The surface that the binder covers on YhcF, an uncharacterized HTH-type transcriptional regulator from Bacillus subtilis, is mostly helical, with a short stretch of loop near the N terminus. Leucines and aromatic side chains lie there among acidic and basic ones.

Target sequence: MDNQFQSSKPIYLQIADQIFYRLVRKELLPGDKLPSVREMAIQTKVNPNTIQRTYSEMERLGIVETRRGQGTFIAEKAEIVDELKDKLTREVLEGFVKQMKELGLTKEEMLEGIKTFTEGG

The binder is a nanobody of 124 residues, with variable loops CDR1, CDR2 and CDR3.

Starting sequence: QWQLVESGGGLVQAGGSLRLSCTASGRSIIFTNMGWYRQTAGNEREWVAYIYYLGATEYADSVKGRFTISRDNAKNTVYLQMNSLKPEDTAVYYCAADEFGASAADGLERVTSWGQGTPVTVSS

The predicted pose of the binder on its target:
């Protein structure tokens, strides 16, 4: 339906995270063209100025590049995607460990649980 | 493994300026949200400034307009420029890496790596 954004985090960061997720999942590849600012604004129901800010900040980090008259493209640097994947993976692992500690699990119980779950899967 | 090394604290007259630095080693800060926190004697540690990995910044109301957080990813370093210092800014200042946080509001509870702290004293 519509995108649900967290109120505590700037919307332009949340849009960037959505694009990064697609990059890590290989639904977007280096060299792929992103939707135009107008197209992305329509798709996300977000103000075009916010989309422009998102693309500008991603370009400053070297994740995308603007090609005059052609639009905005995913940069060809493979190492940045690896760093993004590492970041997202660590976030998932930390959340898992935190929740397991809240349940009272020890390190050994967490490891055994993962082993059992993935072997049973 | 992260190590955070803080520097730049000291004694300064009210109205003066200090620049704190926090250099990380062991890992790149390029996709890490970073924050500055401070603690006065007898009180809980409080949030001061936060910088998202894409460069957005947020500040506690008490420092807004006077403090500026910034990052230099090439040097793996985060800075806190503190201007127009007041005696109330006297505290131990801590740098923190928020590897797993989504927002400044959650940063204190989610911090997994702290520096040793750098004391700042603002004399009247």
């Amino acid at each position: 339906m519509d995108n649900q954004f967290q109120s505590s985090k700037p919307i332009y960061l949340q849009i960037a995270d959505q694009i990064f997720y697609r990059l890590v999942r290989k639904e977007l590849l280096p060299g792929d063209k992103l939707p135009s600012v107008r197209e992305m604004a329509i798709q996300t129901k977000v103000n075009p100025n916010t989309i422009q800010r998102t693309y500008s900040e991603m370009e400053r980090l070297g994740i995308v590049e603007t090609r005059r008259g052609q639009g905005t493209f995913i940069a060809e640097k493979a190492e940045i995607v690896d760093e993004l994947k590492d970041k997202l993976t660590r976030e998932v692992l930390e959340g898992f460990v935190k929740q397991m500690k809240e349940l009272g699990l020890t390190k050994e119980e967490m490891l055994e649980g993962i082993k059992t779950f993935t072997e049973g899967g | 493994q992260w190590q955070l090394v803080e520097s730049g604290g000291g004694l300064v007259q009210a109205g003066g300026s200090l620049r704190l630095s926090c250099t990380a080693s062991g890992r790149s800060i390029i996709f890490t949200n970073m924050g500055w926190y401070r603690q006065t004697a007898g009180n809980e540690r409080e949030w001061v400034a936060y910088i998202y990995y894409l460069g957005a910044t947020e500040y506690a109301d008490s420092v807004k307009g006077r403090f500026t957080i910034s990052r230099d990813n090439a040097k793996n370093t985060v800075y806190l420029q503190m201007n127009s210092l007041k005696p109330e800014d006297t505290a131990v200042y801590y740098c923190a890496a928020d590897e797993f946080g989504a927002s400044a509001a959650d940063g204190l509870e989610r911090v997994t790596s702290w520096g040793q702290g750098t004391p700042v004293t603002v004399s009247s």

Residues are numbered sequentially along each chain, not by an antibody scheme. All structures and outcomes here come from computational prediction, and none has been measured. Each variant is compared with the parent, meaning the best design so far. The first parent is the starting design, which cannot be placed on the target with confidence.

Problem: What does F31D do, putting an acid in place of an aromatic ring in CDR1?

Solution: Predicted binding is unchanged and remains poor. Neither the variant nor the parent has a reliable position on the target, so there are no contacts to compare. F31 stays.

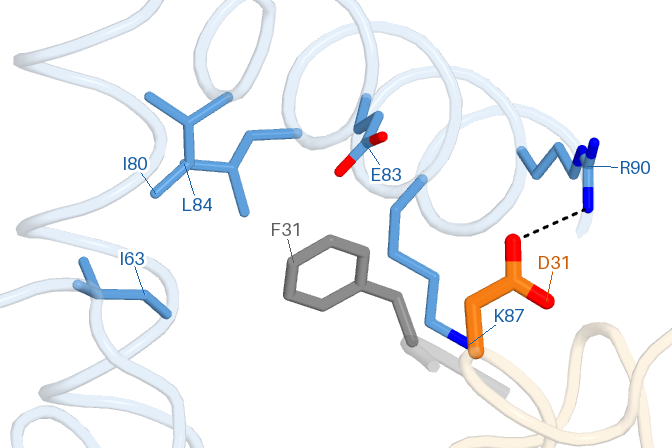
F31D beside target I80, E83, L84 and K87, with the old side chain in gray, the new one in orange and target residues in blue. Throughout, dashed lines are the polar contacts of just the one model drawn; a bond that most other predictions lack is treated as absent in the text.

Problem: How does A105E, which adds a negative charge to CDR3, compare with the parent?

Solution: It is expected neither to help nor to hurt. With glutamate as with the small alanine, the arrangement of the complex is uncertain, and the replacement is dropped.

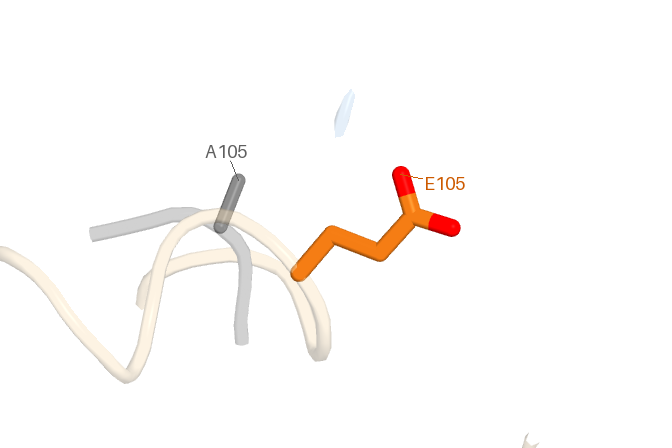
A105E, with no target residue close enough to be drawn.

Problem: R110N exchanges a long, basic CDR3 side chain for a short amide. What follows?

Solution: Predicted affinity stays just as low. Removing the charge does not settle the nanobody on any site, so the parent keeps R110.

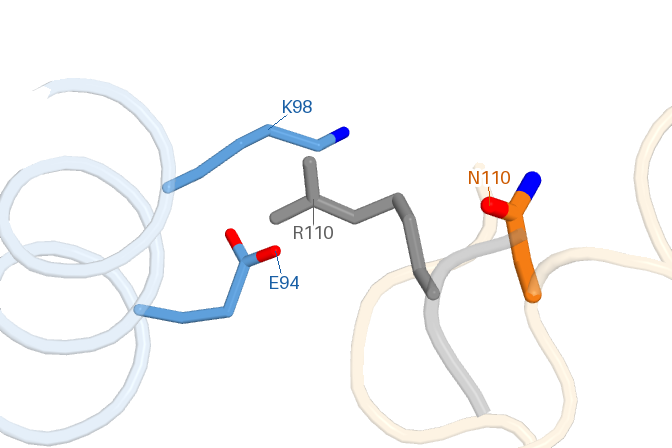
R110N, shown with target E94 and K98.

Problem: In CDR2, what is the effect of Y53I?

Solution: The variant is predicted to bind as poorly as the parent. Isoleucine gives up the ring and hydroxyl of tyrosine, but without a trustworthy complex this cannot be traced to any contact. Y53 is retained.

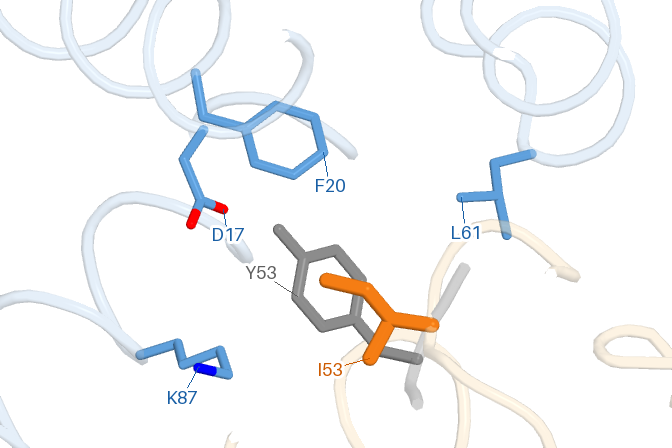
Y53I among target D17, F20, L61 and K87.

Problem: Does F100R, from aromatic to positively charged in CDR3, alter the prediction?

Solution: No, predicted binding is as weak as before. The binder's placement is still unresolved, and the starting design remains the parent.

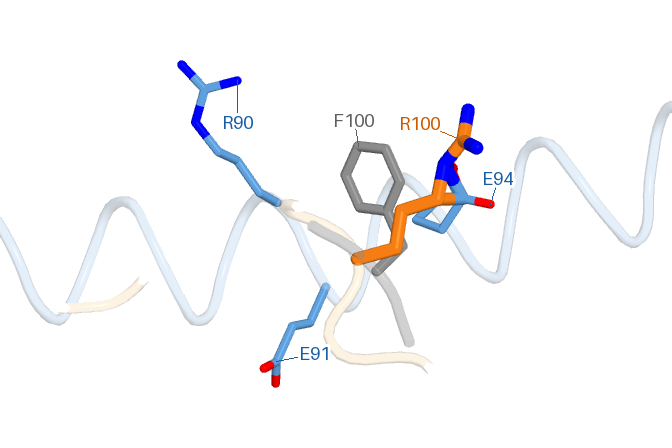
F100R near target R90, E91 and E94.

Problem: D98Y replaces a short acid in CDR3 with a large aromatic residue. How does the variant fare?

Solution: It is predicted to bind far more tightly and becomes the parent. The nanobody now takes up a credible position on the target, yet Y98 only grazes target K87 and E91. Such light contact does not explain so large a gain. Tyrosine may favor a useful shape of CDR3, and removing an acid near target E91 may also contribute.

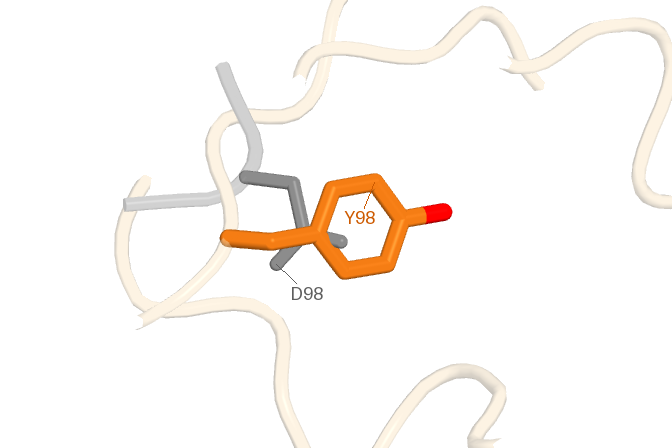
D98Y, with no target residue within drawing range.

Problem: With Y98 carried forward, what comes of enlarging a hydrophobic CDR2 side chain through L54F?

Solution: Predicted affinity falls, so L54 stays. The leucine rests against target Y12, L13, E57 and L61. Phenylalanine loses L13 but reaches target A16, F20 and M58.

Elsewhere, binder Y53 picks up target L13, and binder S103 hydrogen-bonds to the backbone of target S8. However, binder I30 leaves target L61 and I80, and binder Y52 leaves target K9. The rigid ring may fit only by displacing other parts of the binder.

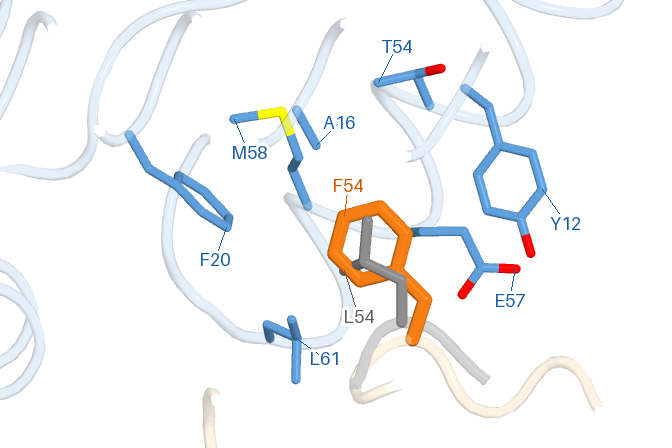
L54F surrounded by target Y12, A16, F20, E57, M58 and L61.

Problem: What happens when Y52V puts a small, branched side chain into CDR2?

Solution: Predicted binding is greatly reduced, and the variant is discarded. In the parent, Y52 lies against target K9, P10 and L13, where the N-terminal loop meets a helix. With valine, the whole nanobody loses its defined placement. A broad ring suits proline and the nonpolar parts of lysine and leucine, and valine is probably too short to span them.

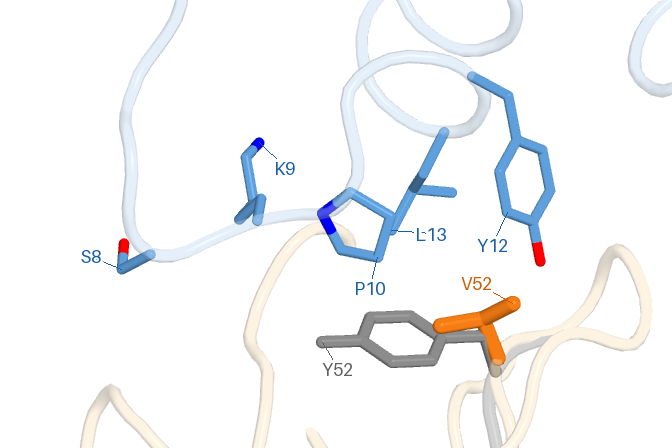
Y52V next to target S8, K9, P10, Y12 and L13.

Problem: R110V makes a charged CDR3 position hydrophobic. How does the prediction respond?

Solution: This replacement is expected to hurt, and it is not kept. Neither arginine nor valine touches the target consistently, although binder I30 loses its packing against target L61. The contacts leave the cause unclear, and an indirect effect on loop shape is one possibility.

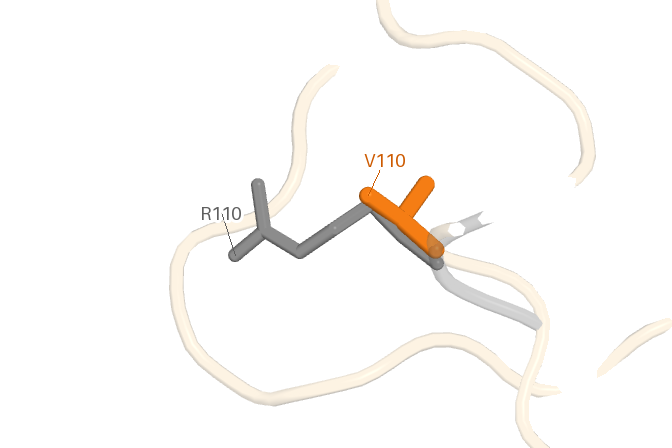
R110V, with no target residue near enough to appear.

Problem: Proline restricts the backbone. What does A105P do in CDR3?

Solution: Predicted binding is essentially unchanged, and the parent keeps A105. Alanine just brushes target S8, while proline has no lasting contact. Binder S103 gains a hydrogen bond to target S8, and binder R27 stops packing against target R90. This peripheral position appears to tolerate the added rigidity without profiting from it.

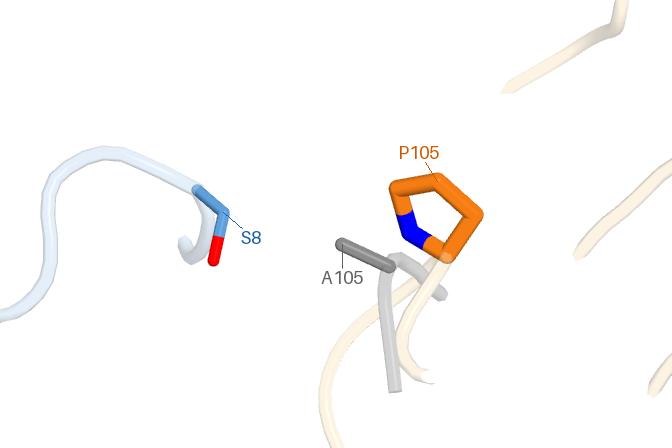
A105P beside target S8.

Problem: How does S103D, a carboxylate for a hydroxyl in CDR3, affect the complex?

Solution: It is predicted to destabilize the complex, so serine stays. S103 sits against target K9. Aspartate preserves that contact and adds hydrogen bonds to target S7, S8 and the backbone of K9, while binder F31 gains target L61. These additions do not account for the loss. Perhaps stripping water from a charged group costs more than the new bonds return.

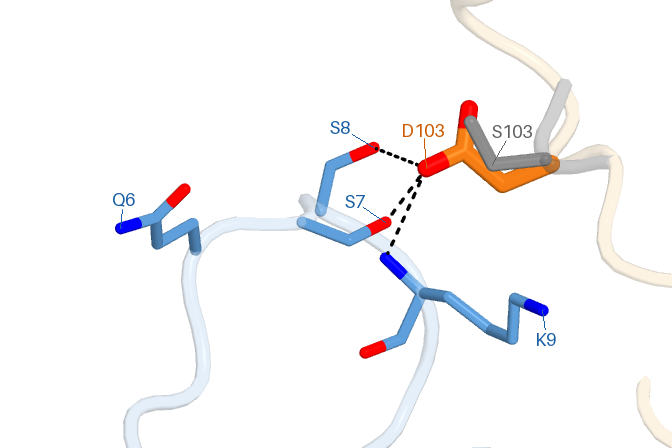
S103D alongside target Q6, S7, S8 and K9.

Problem: L54V shortens the CDR2 leucine by one carbon. What is the result?

Solution: The variant is predicted to bind more weakly and is set aside. Valine still meets target Y12, L13 and E57 but no longer reaches L61. Binder Y53 also leaves L61, gaining packing against target D17 and a hydrogen bond to its backbone. Binder Y52 loses target K9, and the backbone of binder A56 loses its hydrogen bond to target Y12. Taken with L54F, this suggests that the site needs reach without the bulk of a ring.

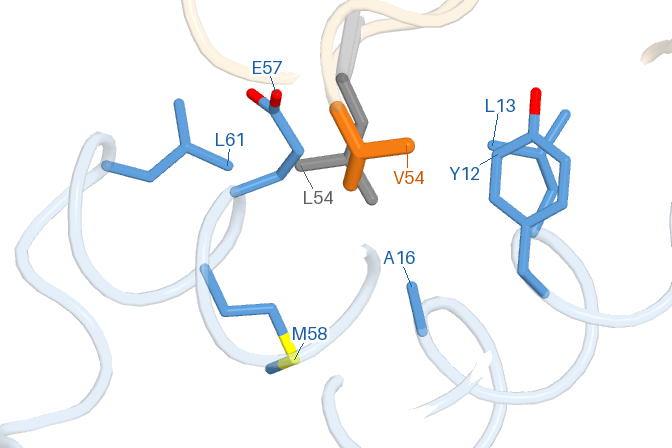
L54V among target Y12, L13, E57 and L61.

Problem: What about L54M, which offers the same site a flexible, unbranched side chain?

Solution: Predicted affinity holds about level, and leucine is retained. Methionine keeps target L13 and E57, exchanges Y12 and L61 for A16, F20 and M58, and hydrogen-bonds through its backbone to target R60. It plausibly has the length that valine lacks and adapts more easily than phenylalanine. Binder I30 loses target L61 and binder A56 loses its bond to target Y12, so those losses alone are unlikely to explain the earlier declines.

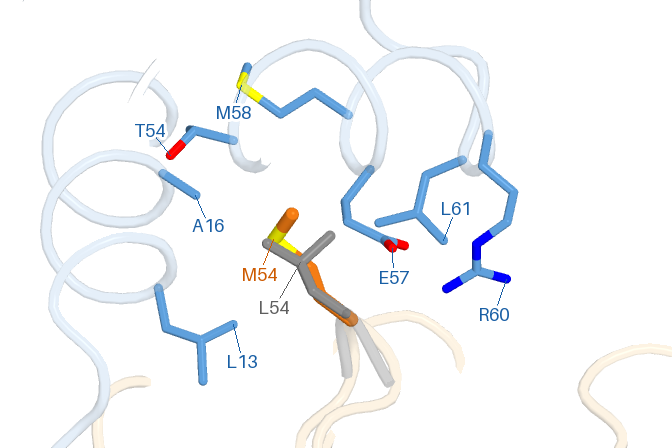
L54M with target L13, A16, E57, M58, R60 and L61.

Problem: N33D turns an amide in CDR1 into an acid of similar size. Does it matter?

Solution: Yes, predicted binding is improved, and this variant becomes the parent. Neither residue makes steady contact with the target. Elsewhere, the backbone of binder A102 gains a hydrogen bond to target K9, while the bond from binder A56 to target Y12 disappears. The benefit seems indirect: the acid may adjust CDR3 or make the surroundings more attractive to the target's lysines.

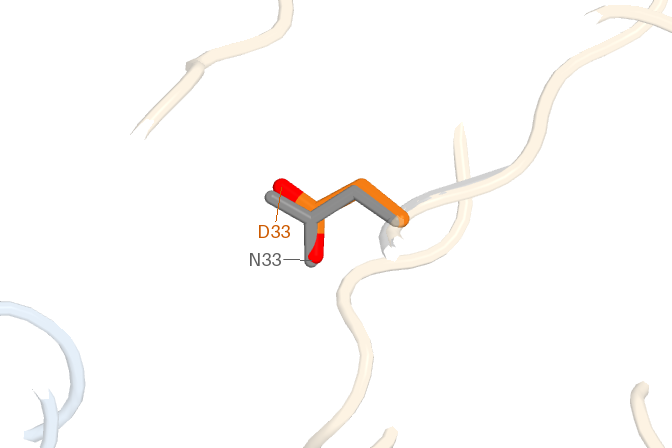
N33D, with no target residue close enough to show.

Problem: On a parent carrying N33D+D98Y, what does E99P in CDR3 do?

Solution: Predicted affinity rises, and P99 is carried forward. Glutamate only skims target E91, and proline is in similarly faint contact with target K87 and E91. Binder L54 loses target Y12 and binder F100 loses target K87, so added packing is not the explanation. Proline may steady the loop, and it removes a negative charge near target E91.

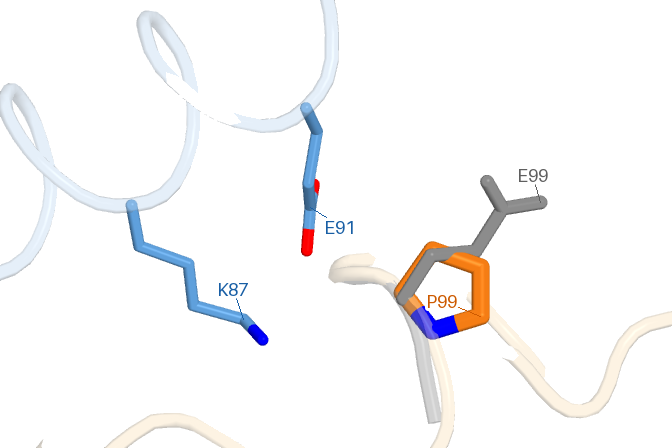
E99P near target K87 and E91.

Problem: P99R places a positive charge at that same position. How does it compare with proline?

Solution: Predicted binding is probably reduced, though the outcome is uncertain, and P99 stays. Arginine packs against target E91, which proline hardly reaches, but forms no salt bridge. Binder F31 gains target I63 and E83, binder L54 regains target Y12, and binder Y52 loses target P10. With proline apparently ahead of both an acid and a base, backbone restraint may matter more here than charge.

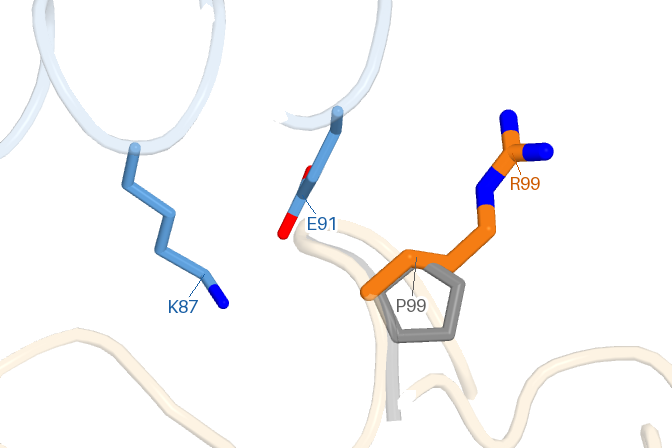
P99R, shown with target K87 and E91.

Problem: What is the effect of Y98L, from aromatic to aliphatic in CDR3?

Solution: Predicted affinity falls sharply, and tyrosine is kept. In the current parent, the Y98 backbone hydrogen-bonds to target K87. Leucine lacks this bond and only grazes target K87 and E91, and the backbone of binder G101 loses its bond to target K9. New packing of binder F31 against target I63, and of binder L54 and A56 against target Y12, does not compensate. Since aspartate and leucine both fare much worse, the tyrosine side chain may be what holds CDR3 in a suitable shape.

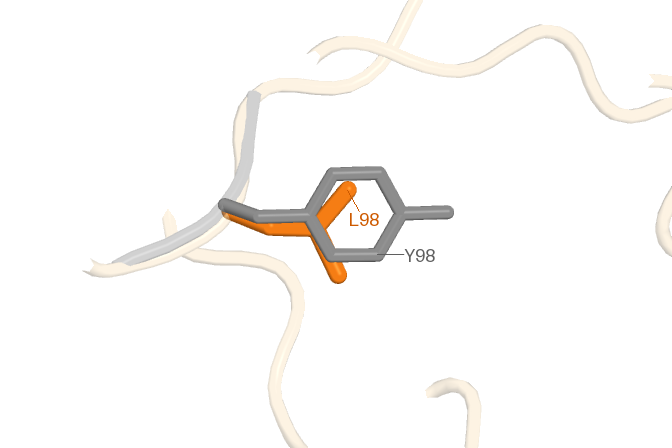
Y98L, with no target residue in drawing range.

Problem: A102W swaps a methyl group in CDR3 for a large indole. What does the prediction show?

Solution: The replacement is predicted to destabilize the complex severely, so the parent stands. The A102 backbone hydrogen-bonds to target K9, whereas tryptophan scarcely meets that lysine. Backbone bonds from binder G101 to target K9 and from binder L54 to target R60 also vanish. Binder L54 and A56 gain contact with target Y12, including a hydrogen bond from the A56 backbone. The indole probably crowds a turn that needs to approach K9 closely.

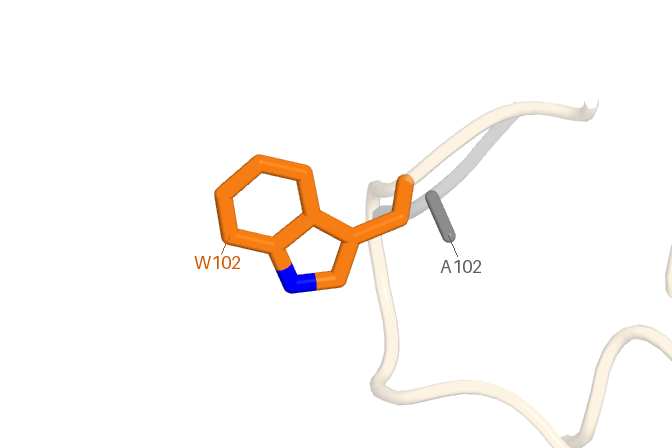
A102W, with no target residue near enough to be drawn.

The best design overall is N33D+D98Y+E99P. It is predicted to bind far more tightly than the starting design, and its modelled interface carries moderate confidence.

Final sequence: QWQLVESGGGLVQAGGSLRLSCTASGRSIIFTDMGWYRQTAGNEREWVAYIYYLGATEYADSVKGRFTISRDNAKNTVYLQMNSLKPEDTAVYYCAAYPFGASAADGLERVTSWGQGTPVTVSS

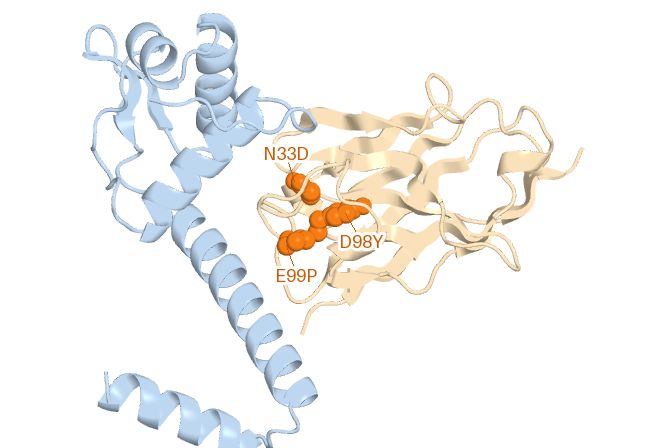
The whole final complex, with the target in pale blue, the binder in pale orange and side chains that differ from the start as orange spheres.

The predictions favor a binder that lays aromatic and aliphatic side chains across the target's helices. Binder F100 covers target D17, F20, Y21, L84 and L88, while binder I30, F31 and Y53 together cover target F20, L61, I80 and L84. Polar links accompany this packing: binder Y53 and T32 hydrogen-bond to target D17 and K87 respectively, and binder R27 forms a salt bridge with target E94, despite lying near the like-charged R90. These roles rest on the final model, since no variant probes them in a confidently placed parent.

In CDR2, the comparisons favor tyrosine at 52, against target K9, P10 and L13, and a medium-sized hydrophobic residue, leucine or methionine, at 54. In CDR3 they favor a small residue at 102 and serine at 103, in a loop whose backbone bonds to target K9, K87 and E91. They also favor binder D33, Y98 and P99, which touch the target little or not at all and may act by organizing the loops.

The predictions argue against valine at binder positions 52, 54 and 110, phenylalanine at 54, aspartate or leucine at 98, a bulky residue at 102, and an acid at 99 or 103. Arginine at 99 is probably unfavorable too. On this surface, extra contacts alone are a poor guide to predicted affinity, especially when they come at the expense of the CDR3 backbone's hydrogen bonds to target K9.